# Redesigning a minibinder against a RapZ C-terminal domain

The target is a bacterial RapZ C-terminal domain-containing protein, and the sequence used here may represent just one domain of it. The binding site spans helices and loops, where aromatic rings and prolines lie among charged and polar side chains.

Target sequence: MNVKILSFGFKNGIPPEADLVLDVRFMPNPYYEPQLRPLDGRDPAVSAFVLDRPEARAFLDQTLGYLGFLVPWHESGGRLQLTVALGCTGGRHRSVAVAEALHRRLLGEGWKAHLSHRDLS

Starting binder, a 93-residue miniprotein: GYVKEEDKFKYFSLYFQLALLSDEYYEGLNPDLTEKEFKKRFKKIRKKLKKFANKKVKLDGYDMFLKIKKNGDIVFLFEKDGKTHIYQTYKNN

Here is the predicted structure of the unmutated complex.
Amino acid sequence: MNVKILSFGFKNGIPPEADLVLDVRFMPNPYYEPQLRPLDGRDPAVSAFVLDRPEARAFLDQTLGYLGFLVPWHESGGRLQLTVALGCTGGRHRSVAVAEALHRRLLGEGWKAHLSHRDLS
Amino acid sequence: GYVKEEDKFKYFSLYFQLALLSDEYYEGLNPDLTEKEFKKRFKKIRKKLKKFANKKVKLDGYDMFLKIKKNGDIVFLFEKDGKTHIYQTYKNN
């Protein structure tokens, strides 16, 4: 089964194809830092600002644990894809950074995973 | 000093009210929010946060605190390895 990781911005609406919607707006917002605002969550500086915190590591660990529980149940039912949408306000910084990290973790654990950033460009 | 454990909920409630208000105004989550209404709501939240100024909040792995700048901006900071870092800035305008 494929796990599709999708980043989005709440200001542009929740993706209707999402099976799970995870709100990462509890994380600090790079938008209010002038040097980070014009960048996106793929940039190492934005990624570090968002992810180099214990709460971000805990979020990723717990999300992976939950998917490890959930995916086998859906796969046993014949589902071919599960879409996990990660949202922040603009869909450019936090959701992108977290989606990149989650995708990398899933691939590192041997999962079939695909990444898409809905509100970039 | 440290913010008491029972007051952490109020502290983070105010932090997230600032986060939402800032997203509404600056990041366009509510494009109808006027500068006048933004400043009014920002000032109200800042007033409630003043009692936590210069107190530390113990988080998992570090301490956080806030400062209210002369221009009215609110800066949340954390200490790690003897150094102070910006956790999050909220601009008054």

All structures and effects on binding described here are computed, and none has been tested by experiment. Each step alters the parent sequence, meaning the best design up to that point, and is judged against it.

## Step 1: E27Y+G28W

Binder E27, in the first helix, hydrogen bonds to target N29 and the backbone of target G90, while its own backbone bonds to target K11. It also lies against target Y31 and T89. Binder G28, in the following loop, only grazes K11.

The computed binding call for E27Y+G28W is a large loss. The variant has no reliable modeled position on the target, so its contacts cannot be read. Two large rings may crowd the site, although their effects cannot be separated. The parent sequence stays.

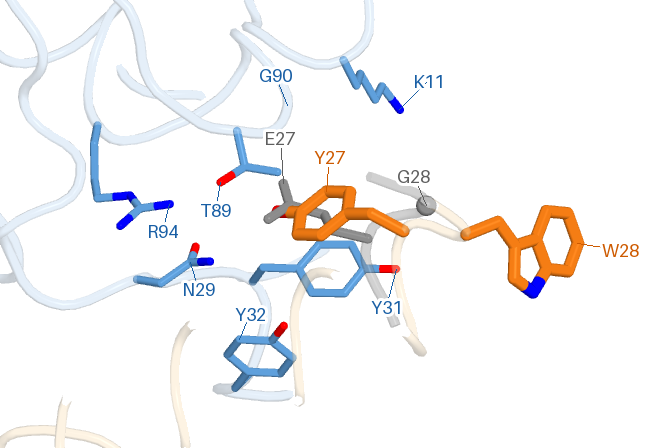
E27Y+G28W near target K11, N29, Y31, T89 and R94, with old side chains in gray, new ones in orange and target residues in blue. The close-ups each come from a single predicted structure, whose polar contacts are dashed; the text follows the consensus of the predictions, so the two can differ.

## Step 2: L29I

Binder L29 sits in the loop after the first helix and rests against target K11 and T89.

Carrying L29I, the design is predicted to bind more weakly than the parent sequence, and the change is dropped. No dependable complex emerges. Isoleucine is similarly hydrophobic but branches closer to the backbone, so shape may matter here.

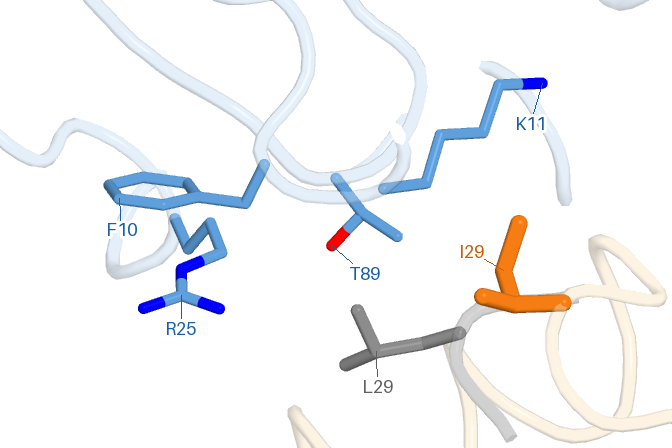
L29I beside target F10, K11, R25 and T89.

## Step 3: E27D

This change keeps the charge of binder E27, the hydrogen-bond partner of target N29 and G90, while shortening it by one methylene group.

Predicted affinity for the E27D variant falls sharply, and the parent sequence stands. The binding geometry becomes uncertain. Negative charge alone appears insufficient, probably because the carboxylate needs glutamate's reach to meet its partners.

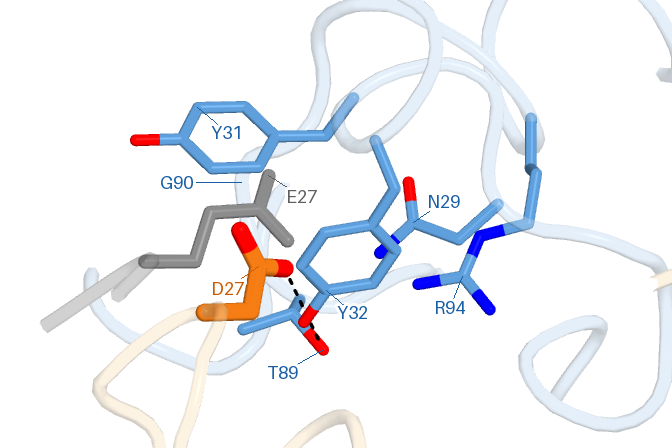
E27D among target N29, Y31, T89, G90 and R94.

## Step 4: E27D+I86R

The shortening of binder E27, beside target N29 and G90, is now paired with a change in the fourth strand. There, binder I86 makes only marginal contact with target E33, F49 and R53.

If E27D+I86R were made, binding would be expected to suffer badly, so neither change is kept. The model cannot place the binder with confidence. E27D causes a large predicted loss by itself, leaving the effect of I86R unknown.

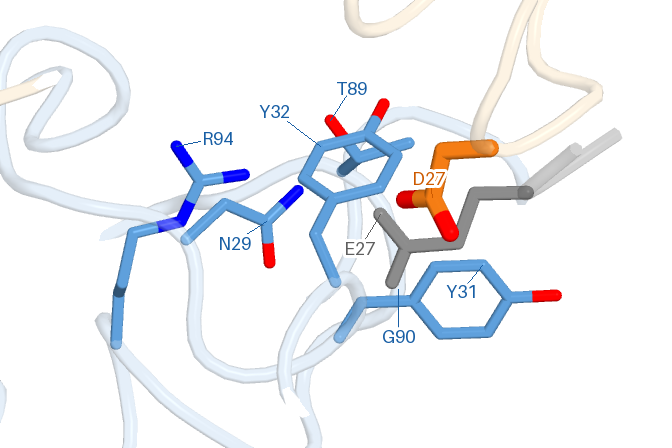
The E27D change of this pair, with target N29, Y31, G90 and R94.

## Step 5: E27L

Leucine offers a nonpolar replacement for binder E27, which both lies against target Y31 and T89 and hydrogen bonds to N29 and G90.

The modeled binding call for E27L is a loss, and the parent sequence is retained. Again there is no trustworthy bound structure. Leucine cannot make side-chain hydrogen bonds, a plausible cause, but the contacts do not explain why it costs less than aspartate.

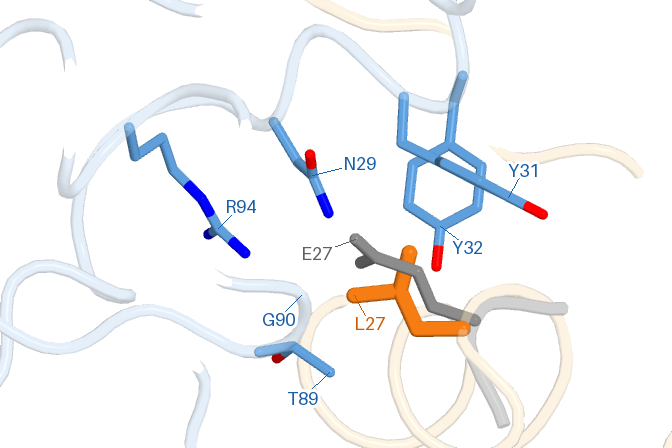
E27L laid onto the parent's pose, near target N29, Y31, T89 and R94.

## Step 6: L29E

Here an acid replaces binder L29, the loop residue that leans on target K11 and T89.

With L29E, the design is expected to be a weaker binder than the parent sequence, which remains in place. Its placement on the target is unresolved. A nearby lysine does not guarantee a useful salt bridge, and together with L29I this suggests that both leucine's shape and its nonpolar surface suit the spot.

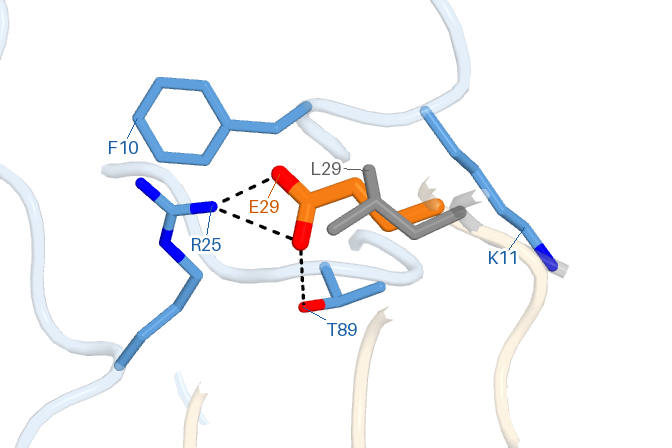
L29E with target F10, K11, R25 and T89.

## Step 7: Y26M+E27I

Binder Y26, in the first helix, lies against target Y31 and Y32 and bonds to Y31 through its backbone. Its neighbor E27 supplies hydrogen bonds to target N29 and G90.

Predicted affinity for Y26M+E27I drops steeply, and the pair is discarded. No convincing complex is modeled. The variant gives up both an aromatic ring and a carboxylate, and either loss could contribute.

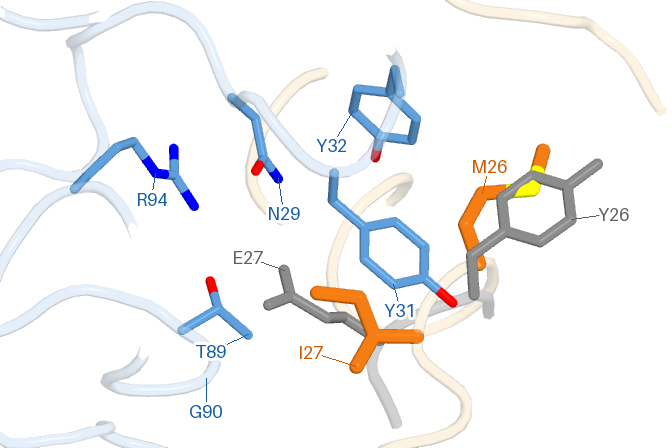
Y26M+E27I near target N29, Y31, Y32 and T89.

## Step 8: E27F+I86R

Phenylalanine replaces binder E27 next to target N29, Y31 and T89. Arginine replaces binder I86, which skims target E33, F49 and R53.

If E27F+I86R were made, binding would be severely compromised according to the prediction, so the parent sequence continues. The binder finds no well-defined position. Losing glutamate's hydrogen bonds is a reasonable explanation, while I86R again goes untested on its own.

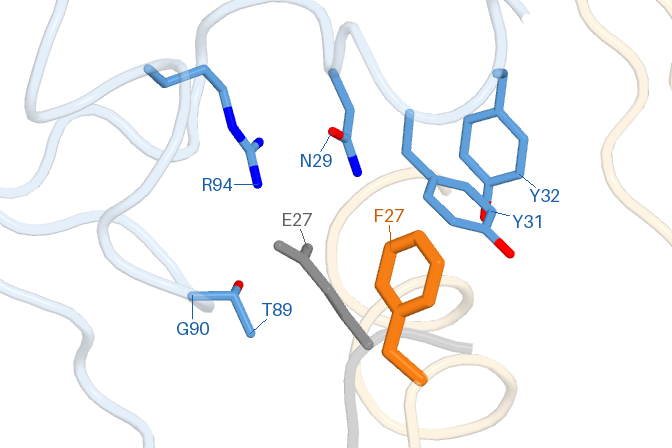
The E27F change of this pair, among target N29, Y31, T89 and R94.

## Step 9: D60S

Binder D60 lies in a loop and only brushes target P54.

The computed binding call for D60S is essentially no change, and the parent sequence is kept. Serine settles against P54, but this closer contact brings no evident benefit. The aspartate's charge seems dispensable.

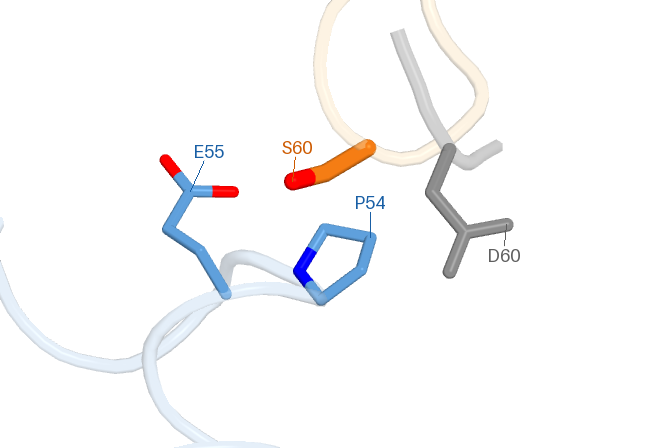
D60S beside target P54 and E55.

## Step 10: E27V+G28S

These changes replace binder E27, with its bonds to target N29 and G90, and binder G28, at the fringe of target K11.

Carrying E27V+G28S, the design is predicted to be a far weaker binder than the parent sequence, and is set aside. Its contacts cannot be assigned reliably. Valine lacks glutamate's reach and polarity, and serine may restrict the loop, but the pair does not distinguish these causes.

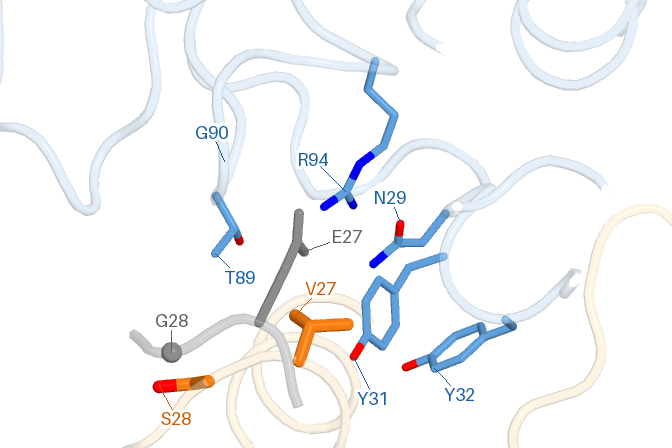
E27V+G28S near target N29, Y31, T89 and G90.

## Step 11: Y62N

Binder Y62, on the second strand, rests against target P54 and hydrogen bonds to target E55.

Predicted affinity for the Y62N variant goes down, leaving the parent sequence as it is. The modeled complex is too uncertain to interpret. Short, neutral asparagine may give up tyrosine's contacts without supplying anything in exchange.

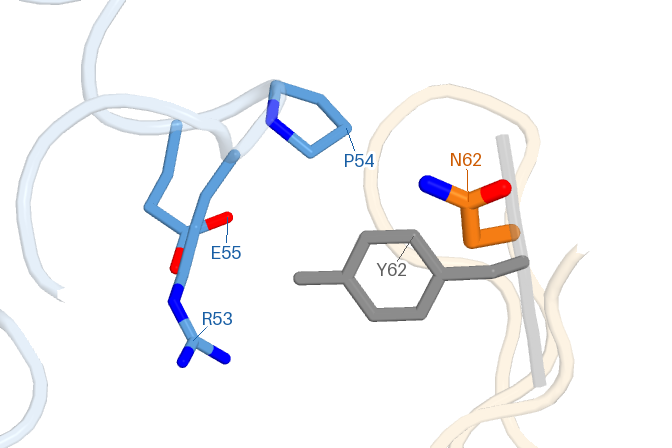
Y62N facing target R53, P54 and E55.

## Step 12: F16L+E27S

Both positions lie in the binder's first helix. F16 meets the ring of target F26, and E27 bonds to target N29 and G90.

If F16L+E27S were made, the expected result would be much poorer binding, so both changes are dropped. No secure binding arrangement is found. Serine is probably too short to stand in for glutamate, and the share of F16L is unknown.

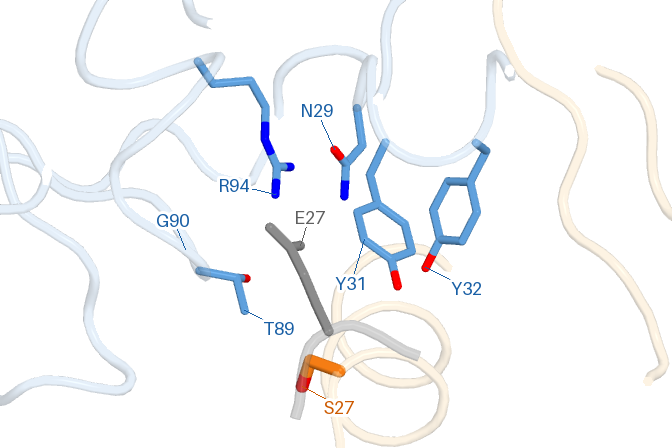
The E27S change of this pair, with target N29, Y31, G90 and R94.

## Step 13: D60M+K91P

Binder D60 has only glancing contact with target P54. Binder K91, in the loop near the C terminus, is similarly peripheral to target Y32.

The computed binding call for D60M+K91P is a gain, and this variant becomes the parent sequence. M60 lies across target P54 and E55, and P91 sits against Y32. Elsewhere, binder E27 loses its bond to the G90 backbone and gains a salt bridge with target R94. Added nonpolar contact may explain the gain, but neither change can be credited individually.

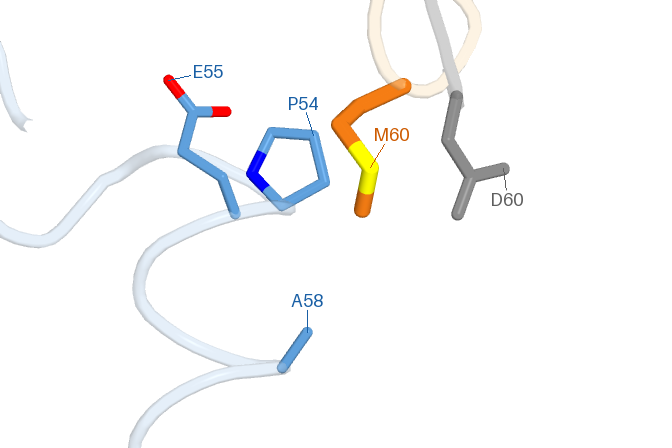
The D60M change of this pair, beside target P54, E55 and A58.

## Step 14: S22R

Binder S22, in the first helix, touches target Y32 and hydrogen bonds to it through the backbone.

Carrying S22R, the design is predicted to bind less well than the parent sequence, so serine stays. Arginine preserves both interactions, but binder P91 loses its contact with Y32. The larger side chain may disturb how neighboring residues fit around that ring.

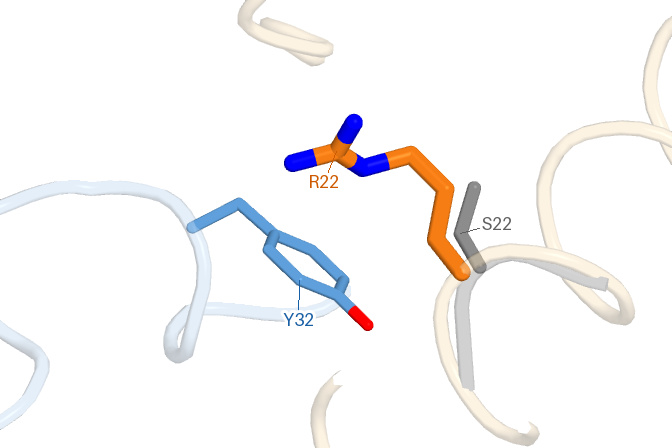
S22R next to target Y32.

## Step 15: F16W+M60N

Binder F16 contacts target F26, while binder M60 covers target P54 and E55.

Predicted affinity for F16W+M60N stays about the same, and the parent sequence is not replaced. Tryptophan maintains contact with F26, and asparagine trades methionine's packing for a hydrogen bond to E55. Both positions may be tolerant, although opposing effects could cancel.

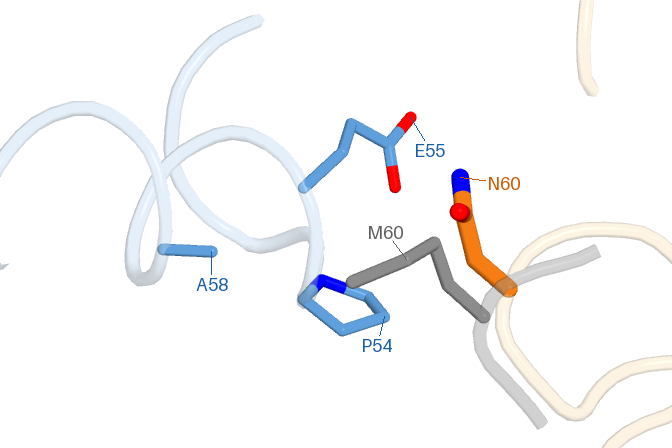
The M60N change of this pair, near target P54, E55 and A58.

## Step 16: Y87I

Binder Y87, on the fourth strand, lies against target P28 and R53 and hydrogen bonds to target E55.

If Y87I were made, binding would be expected to weaken, so tyrosine is retained. Isoleucine makes only faint contact with target P28, F49 and R53, and the bond to E55 disappears. The site probably needs the broad ring, its hydroxyl, or both.

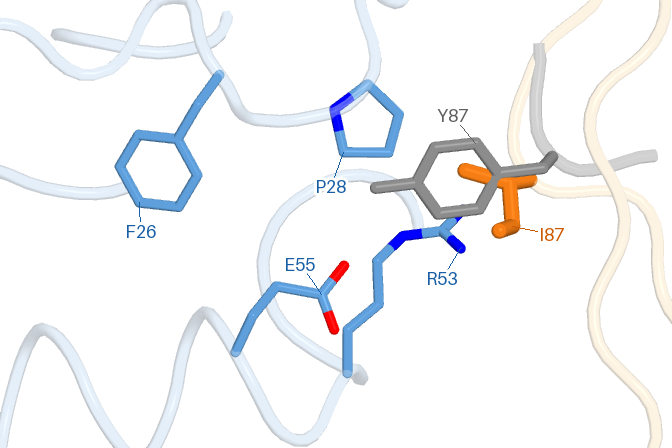
Y87I among target F26, P28, R53 and E55.

## Step 17: Y62E

In the current parent sequence, binder Y62 still rests on target P54 but no longer shows a hydrogen bond to E55.

The computed binding call for Y62E is a large gain, and the change is adopted. Glutamate keeps the P54 contact and adds a salt bridge to target R53. Length and negative charge together probably explain its advantage, since asparagine lacks both, though Y62N was tried in an earlier parent sequence.

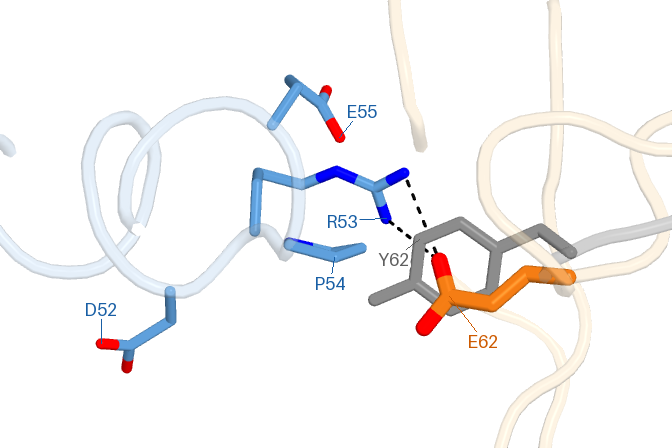
Y62E facing target D52, R53, P54 and E55.

## The resulting design

The best design carries D60M+Y62E+K91P. It is predicted to bind far better than the starting binder, and its interface is modeled with confidence.

Final sequence: GYVKEEDKFKYFSLYFQLALLSDEYYEGLNPDLTEKEFKKRFKKIRKKLKKFANKKVKLMGEDMFLKIKKNGDIVFLFEKDGKTHIYQTYPNN

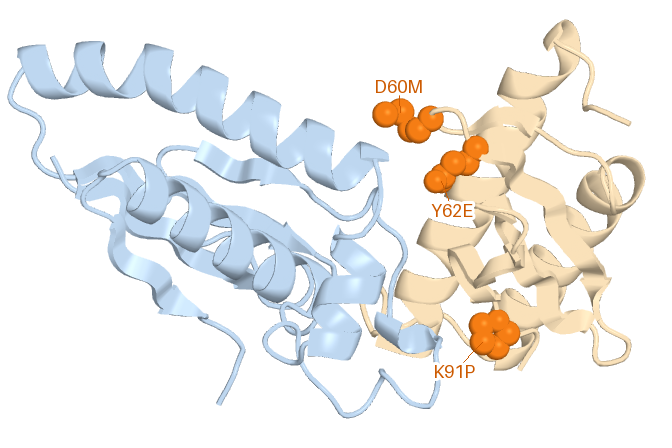
The whole final complex, with the target in pale blue, the binder in pale orange and side chains that differ from the start as orange spheres.

## What the predictions favor for this target

The predictions favor glutamate at binder position 27, where it reaches target N29 and R94. Every variant lacking it fares worse, including the single changes to aspartate and leucine. Nearby, binder L29 fits against target F10, K11 and T89, and is preferred to isoleucine or glutamate. Binder D23 bonds to target N29, Y32, T89 and R94, and binder Y26 lies against Y31 and Y32. Both look important structurally, though neither is tested alone.

Around target R53, P54 and E55, the models favor glutamate at binder position 62 for its salt bridge and tyrosine at 87 for its packing and hydrogen bond. Methionine at 60 and proline at 91 are favored as a pair, although position 60 appears to accept polar residues too. Binder position 16 seems to accommodate phenylalanine or tryptophan against target F26.

The changes to avoid, by these predictions, are shortening or neutralizing binder E27, replacing L29 with isoleucine or an acid, placing a bulky arginine at 22, putting asparagine at 62, and trading the ring of Y87 for a smaller aliphatic side chain.